The target was bacterial [ribosomal protein bS18]-alanine N-acetyltransferase, or possibly one domain of it.

Target sequence: MDKLVIRDMGEEDILEVVNIEQVSFSTPWSEQSFLRELYRKYSIMKVAVFRDKIIGYICADYKFHEACILNLAVHPDYRRRGVATILMNNVINELKNRGCVFLYLKVRFSNTGAKEFYKRFGFKTESIRKKYYSNPDEDALVMMGRL

Starting nanobody (VHH), numbered sequentially along the chain: DVQLVESGGGLVQAGGSLRLSCAASGFEFEKYIMYWGRQAPGKGREWVSGIIPYTNLTAYASSVKGRFTISRDNAKNTLYLQMNNLKPEDTALYYCVKSNLFAYPLWGYNLFVLYWGQGTQVTVSS

Computed backbone of the complex, before any changes:
Amino acid sequence: MDKLVIRDMGEEDILEVVNIEQVSFSTPWSEQSFLRELYRKYSIMKVAVFRDKIIGYICADYKFHEACILNLAVHPDYRRRGVATILMNNVINELKNRGCVFLYLKVRFSNTGAKEFYKRFGFKTESIRKKYYSNPDEDALVMMGRL
Amino acid sequence: DVQLVESGGGLVQAGGSLRLSCAASGFEFEKYIMYWGRQAPGKGREWVSGIIPYTNLTAYASSVKGRFTISRDNAKNTLYLQMNNLKPEDTALYYCVKSNLFAYPLWGYNLFVLYWGQGTQVTVSS
């Protein structure tokens, strides 16, 4: 926890990010998906760095006064130590500074841990997207909050 | 076809009030974040207020907070802006805005599209 640094993601980070992604999700983003998002004009891509190792990341898009958290993961060995909270707070602050007022995201309907995590940031259930996820097929819960 | 038709503008004395309406059609109004924006003569477009569809959370630009109230009636597909204590600097063309929330997040923000109404003129005399 000492010397945890949140900074912008760069191309040199992508391989470490992909390694975390692949062990975190059943339908992981590809390296190419991270690269496309990294160079998207209205994106925020951050890494959490501890002792020169990437231990987490967060990806968000924004436009107008809306933003979406696209991806958030923490390295398995560093979970339950507040890293996800620090990443979330960092991105929320940057989105506020950019004039965003509403933030939304999707989680697998079954992902009770993620639902409880986002509720702590004031997110509320807004709607359900049927069969949004695959492997396995699953509905997405859409959650929204005010910044 | 998405259509947004504003009404309720007009000439009003400073300190006065107006209520704007935006009749929406061509989409499932109750599922979308809606906004009011404005454009004063010789200036760029300015965000005024927004409202989330189901939880009814609202947000306001600092210049109008405490004076303007955004609301929606999902049964009537109508967005409202109650404007109180109007000032000459509130003179502008006011338009409602629909975002395309459902195009997000697959394949990124490039599918994010805003729909704008034609606007209703508000003129505040001193």

All structures and outcomes here were computed, and none was measured in an assay.

The first candidate carried Y54→R/T58→S in CDR2, and the outcome was a predicted gain in binding. Like the tyrosine, R54 lay against target E126 and hydrogen-bonded to it through the backbone, while S58 kept the backbone hydrogen bond to target R146. Elsewhere, binder F102 gained a backbone bond to target Y104, and binder V97 and W116 lost touch with target F64. Arginine may suit the acidic E126, but the local contacts were unchanged and did not explain the gain. Both mutations were carried forward.

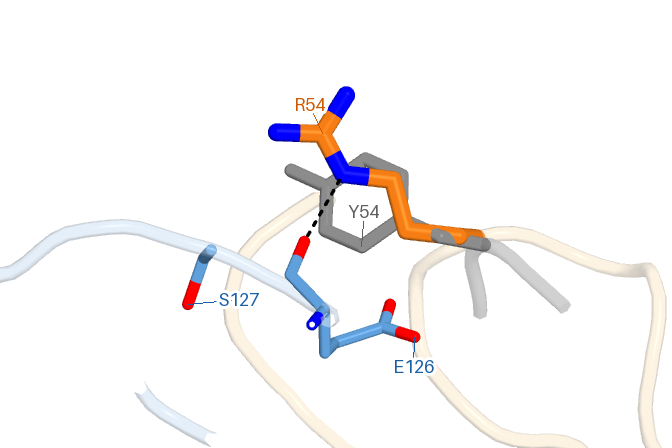
Y54→R beside target E126 and S127, with the old side chain in gray, the new one in orange and target residues in blue. The close-ups each come from a single predicted structure, whose polar contacts are dashed; a bond that most other predictions lack is treated as absent in the text.

Y104→G/L111→R, in CDR3, was computed to be positive for binding compared with the running best. Binder Y104 had only grazed target R40, D61, L70 and Y104, and the glycine made no steady contact. L111 had also lacked a steady partner, whereas R111 formed a salt bridge with target D61, despite sitting near the like charge of target R40. Binder R54 added a salt bridge to target E126 and a contact with S127. The new charge pair at D61 was a plausible source of the gain, although removing the tyrosine may also have given the loop room. This candidate became the running best.

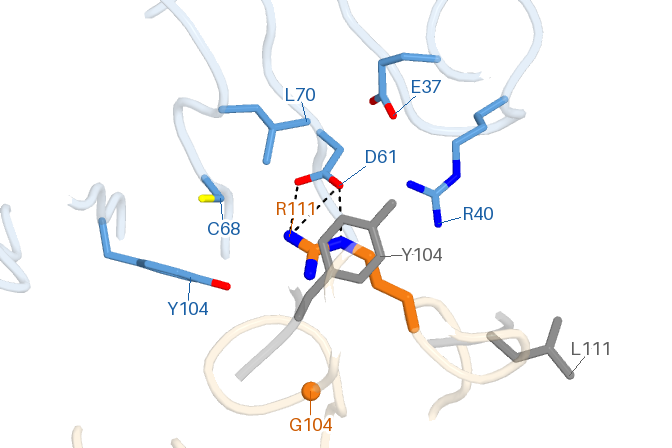
L111→R and Y104→G, with target E37, R40, D61, C68, L70 and Y104.

Against the running best, the S58→T/L101→N variant lost heavily on predicted affinity. The model could not place it reliably on the target, so no new contacts could be read. Binder L101, in CDR3, had nestled among target D61, Y62, E66 and A67, with a backbone hydrogen bond to target Y104. Asparagine is similar in size but polar, and burying its amide there could be costly. The threonine restored the starting residue at position 58, which made L101→N the likelier cause.

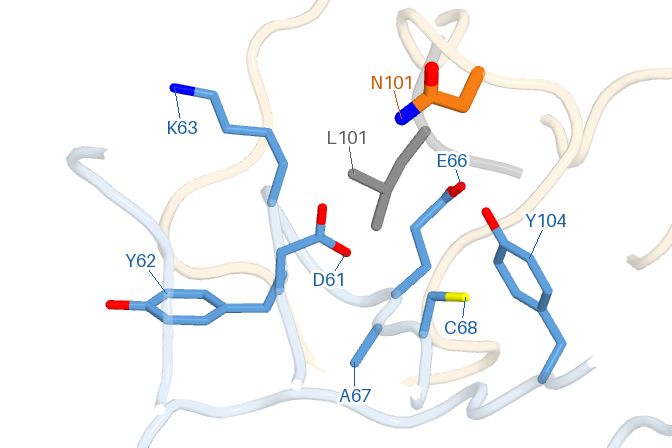
L101→N laid onto the earlier design's pose, with target D61, Y62, E66, A67, Y104 and their neighbors.

The CDR2 mutation L57→I left the predicted interaction essentially unchanged. The leucine had touched target F102 and R146, and the isoleucine reached only R146. Binder I33 and L101 gained contact with target Y104, and binder T55 hydrogen-bonded to target E126, while the R54 salt bridge disappeared. These changes may have offset one another, and L57 was retained.

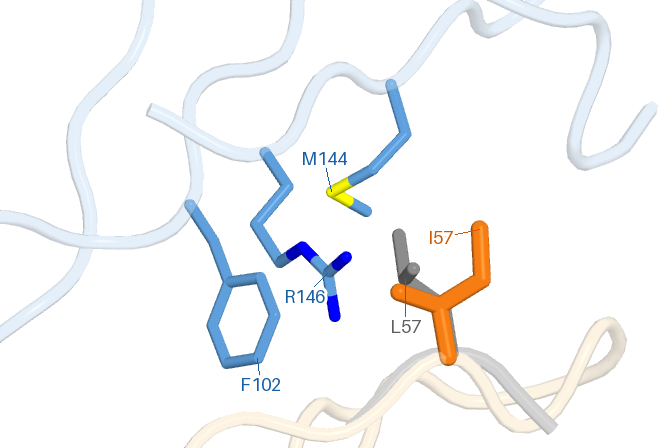
L57→I, with target F102, M144 and R146.

The outcome of I33→L, in CDR1, was a loss of predicted binding. Both isomers rested against target E66 and F102. Binder L101 gained contact with target Y104, while R54 lost its salt bridge to target E126 and its contact with S127. Since that bridge had also vanished in the neutral L57→I candidate, the contacts offered no clear explanation. The β-branched shape of isoleucine may simply have fitted better, and I33 stayed.

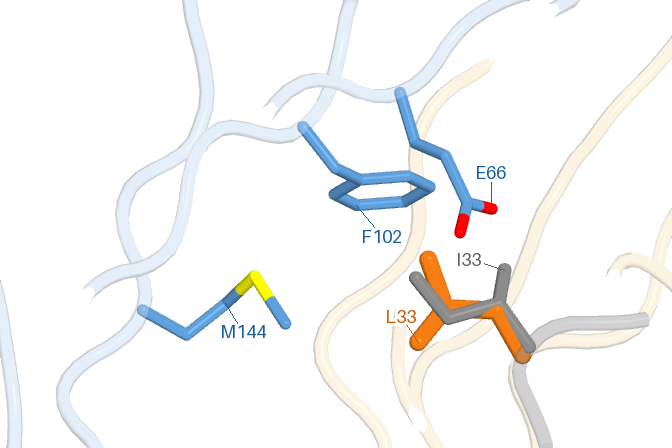
I33→L, with target E66, F102 and M144.

For G50→K/L57→P, both in CDR2, the computed outcome was strongly negative, and no dependable binding mode emerged. Binder G50 had been in marginal contact with target F102, and L57 had leaned on target F102 and R146. Lysine would put a long, charged side chain beside an aromatic ring where there had been none. Proline would constrain the backbone next to binder S58 and its bond to R146. Either could have been responsible, and neither was kept.

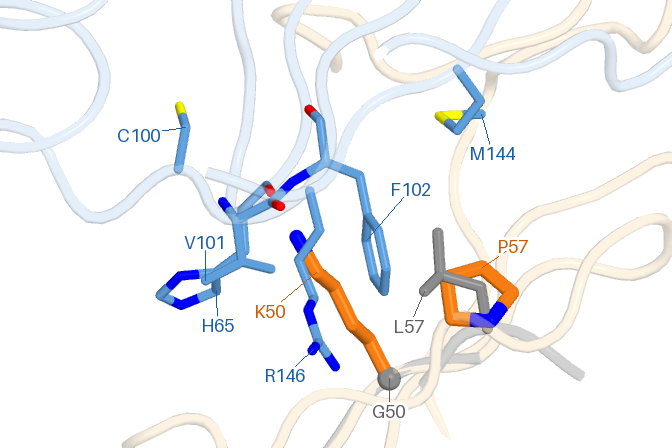
G50→K and L57→P laid onto the earlier design's pose, with target H65, C100, V101, F102, M144 and R146.

The A59→V/L114→S variant fell far behind the running best on predicted affinity and likewise had no reliable placement. The methyl group of binder A59, in CDR2, had sat against target V101 and F102, while L114, in CDR3, had covered target K63 and F64. Valine may have crowded the first site, and serine would have removed nonpolar surface from the second. The two effects could not be separated.

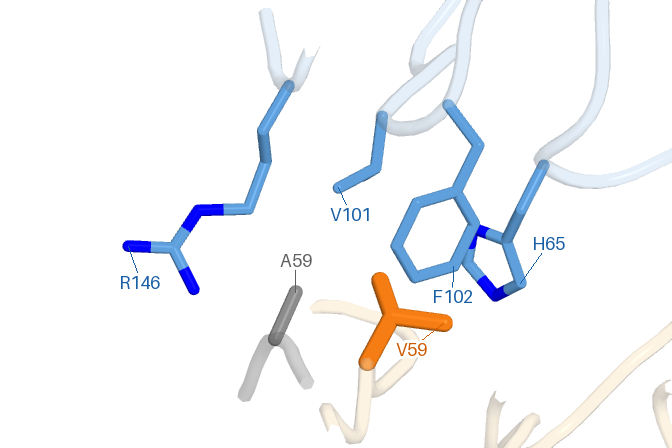
A59→V, with target H65, V101, F102 and R146.

S58→R/F102→K was predicted to weaken the interaction greatly, and the binder shifted on the target. R58 preserved the backbone bond to target R146, although it brought another positive charge to that area. Binder F102, in CDR3, had contacted target Y104, V142 and M144 and made backbone hydrogen bonds to target E66 and Y104. K102 held no steady contact at all. A charged residue probably suited this largely hydrophobic patch poorly, though R58 may have contributed. The pair was discarded.

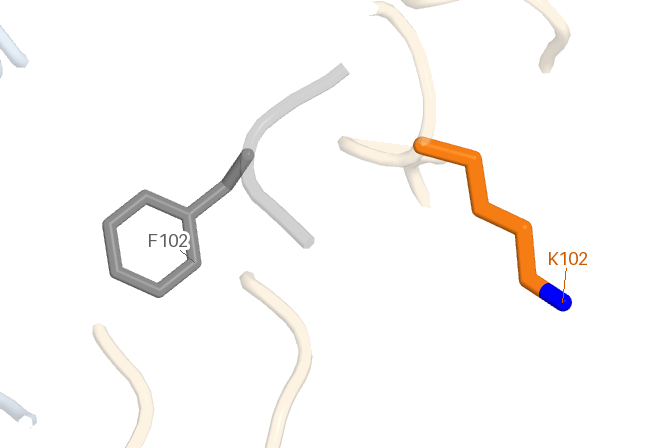
F102→K with the old binder laid onto the new pose, where no target residue is close enough to be drawn.

The outcome of L114→F was a large predicted loss of binding. The phenylalanine kept the leucine's contacts with target K63 and F64 and also reached E66. Binder T55 and S99 gained hydrogen bonds to target E126 and E66, respectively, but binder Y35 lost target H65, and R54 lost its salt bridge and its contact with S127. These exchanges did not readily account for so large a drop. The rigid, bulkier ring may have disturbed the fit around F64, and L114 was retained.

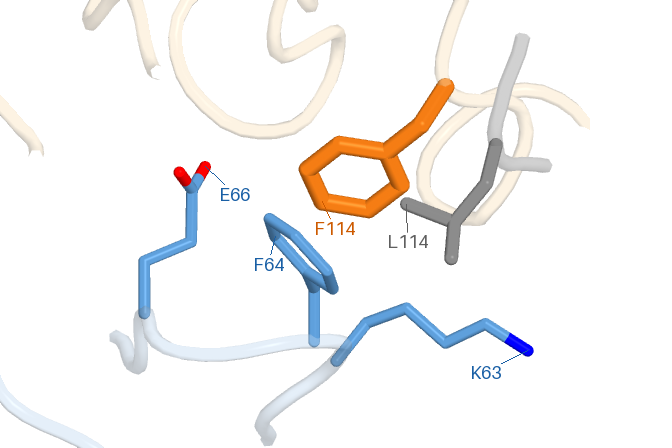
L114→F, with target K63, F64 and E66.

Computed against the running best, V97→W/R111→D in CDR3 was strongly negative for binding and displaced the binder. V97 had touched target F64, whereas W97 met H65 instead. D111 gave up the salt bridge to target D61 and only brushed K63. Binder Y35 also lost target F64, and binder A59 exchanged target V101 for R146. Repulsion between the aspartate and D61, the bulk of the tryptophan, or both could have driven the shift. Neither mutation was kept.

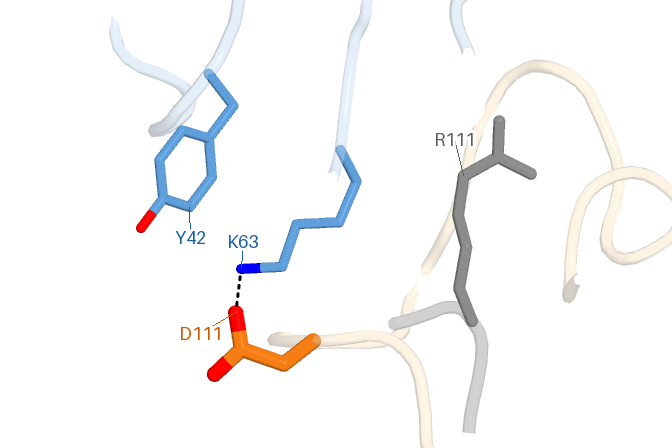
R111→D with the old binder laid onto the new pose, showing target Y42 and K63.

On its own, S58→T roughly tied with the running best on predicted affinity. The bond to target R146 used the binder backbone and survived the added methyl group. Binder R54 traded its salt bridge and S127 contact for a hydrogen bond to the backbone of target E126. The tie implicated L101→N in the earlier S58→T/L101→N loss. It also suggested that Y54→R had supplied the first gain, although that was in a different background. S58 remained.

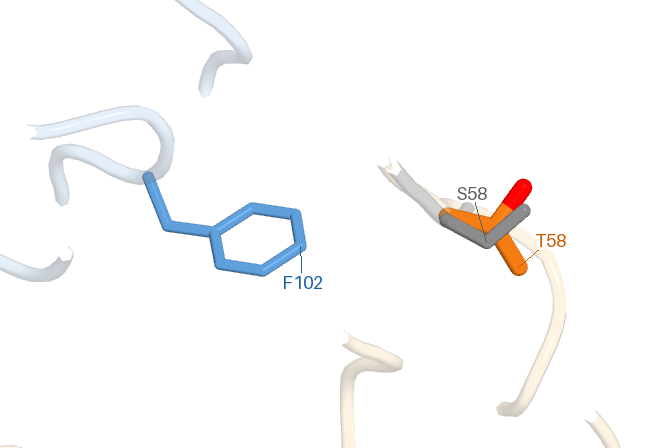
S58→T, with target F102.

F102→V strengthened the predicted interaction. The valine kept the backbone hydrogen bonds to target E66 and Y104 and the contacts with Y104 and M144, giving up V142. Binder P53 gained contact with target M144, and binder S99 with target E66. R54 lost its salt bridge and S127 contact, and binder F112 lost a backbone bond to target K63. A compact, β-branched hydrophobic residue may have supported the backbone pairing while letting its neighbors settle closer. This candidate became the running best.

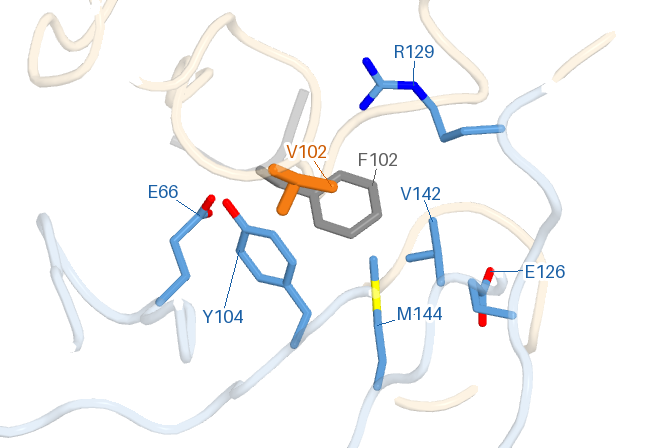
F102→V, with target E66, Y104, E126, R129, V142 and M144.

The outcome of S58→G/F112→D was a steep loss in predicted binding, with no trustworthy model of the complex. The ring of binder F112, in CDR3, had spanned target R40, Y42, D61 and K63. Aspartate would remove that broad surface and place a negative charge near D61, which the nearby basic residues might not offset. Glycine could in principle keep the backbone bond to target R146, but might loosen CDR2. Neither mutation was isolated or kept.

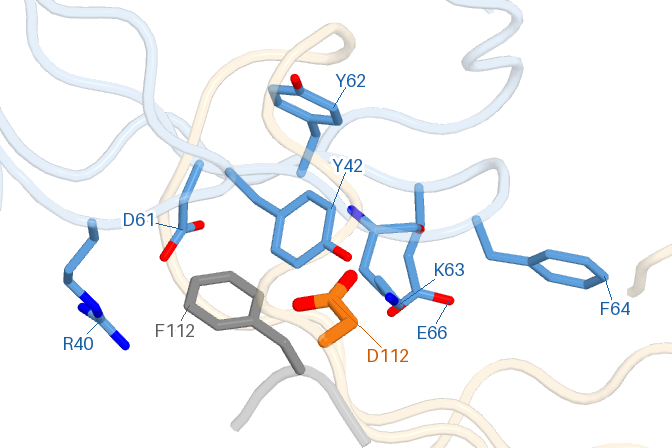
F112→D laid onto the earlier design's pose, with target R40, Y42, D61, K63 and their neighbors.

A59→V/L101→T was computed to be strongly negative relative to the running best, and its position on the target was uncertain. Binder L101 had filled the site formed by target D61, Y62, E66, A67 and Y104, which the shorter, more polar threonine would probably fill less well. Valine again added bulk against target V101 and F102. Both candidates containing A59→V fared badly, but each carried another plausible cause, and the running best was unchanged.

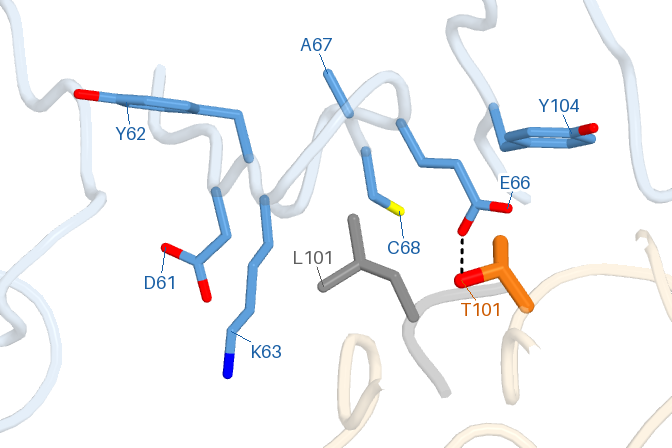
L101→T, with target D61, Y62, K63, E66, A67, C68 and Y104.

Against the running best, the L101→N/V102→A variant lost by a wide margin on predicted affinity and could not be placed with confidence. These adjacent binder residues had both formed backbone bonds to target Y104, and their side chains had covered the surface from target D61 to M144. Alanine would reduce that coverage, but L101→N was already suspect, so the effect of V102→A remained unknown. Neither was carried forward.

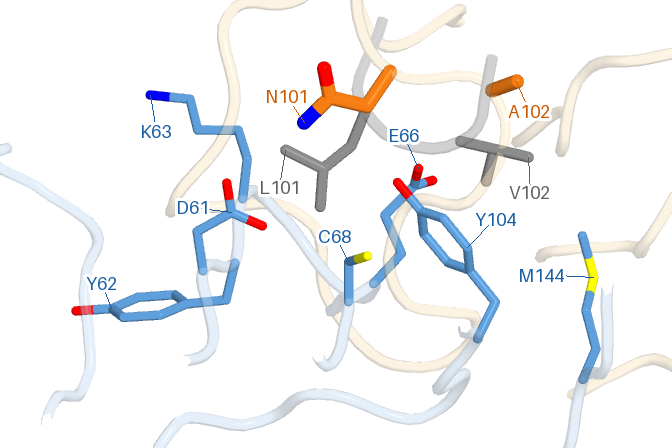
L101→N and V102→A laid onto the earlier design's pose, with target D61, Y62, E66, Y104, M144 and their neighbors.

The best design overall carried Y54→R/T58→S/F102→V/Y104→G/L111→R. It was predicted to bind far better than the starting nanobody, and its interface was modelled with confidence.

Final sequence: DVQLVESGGGLVQAGGSLRLSCAASGFEFEKYIMYWGRQAPGKGREWVSGIIPRTNLSAYASSVKGRFTISRDNAKNTLYLQMNNLKPEDTALYYCVKSNLVAGPLWGYNRFVLYWGQGTQVTVSS

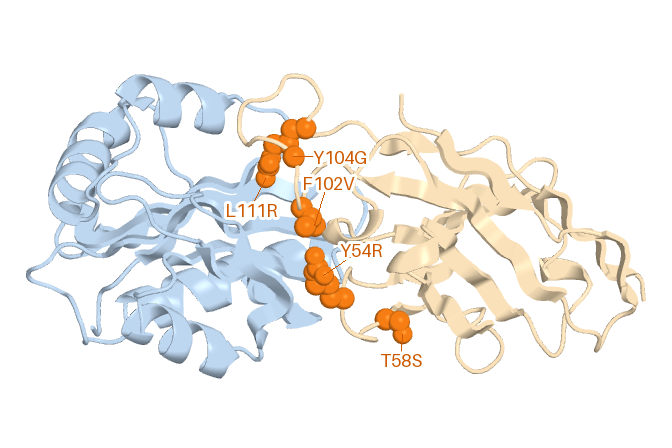
The final complex, with the target in pale blue, the binder in pale orange and the side chains that differ from the start as orange spheres.

For this target, the predictions favored a CDR3 with compact hydrophobic side chains and backbone hydrogen bonds to target E66 and Y104: leucine at binder position 101 and valine at 102. Around them, the best design placed R111 opposite target D61, the aromatic F112 across target R40, Y42, D61 and K63, and L114 and V97 against target F64. Binder Y35, W47 and W107 supplied further aromatic contacts but were never varied. At target F102, isoleucine was preferred to leucine at binder position 33, alongside the small G50 and A59. CDR2 made backbone bonds to target E126 and R146, with arginine favored at 54 even without a lasting salt bridge, and with leucine or isoleucine at 57 and serine or threonine at 58 about equally acceptable.

The predictions disfavored phenylalanine at binder position 114 and, by inference, polar residues at 101. They also argued against lysine at 102, acidic residues at 111 or 112, serine at 114, proline at 57 and added bulk at 50, 59 or 97, although each of these was tested only alongside another mutation.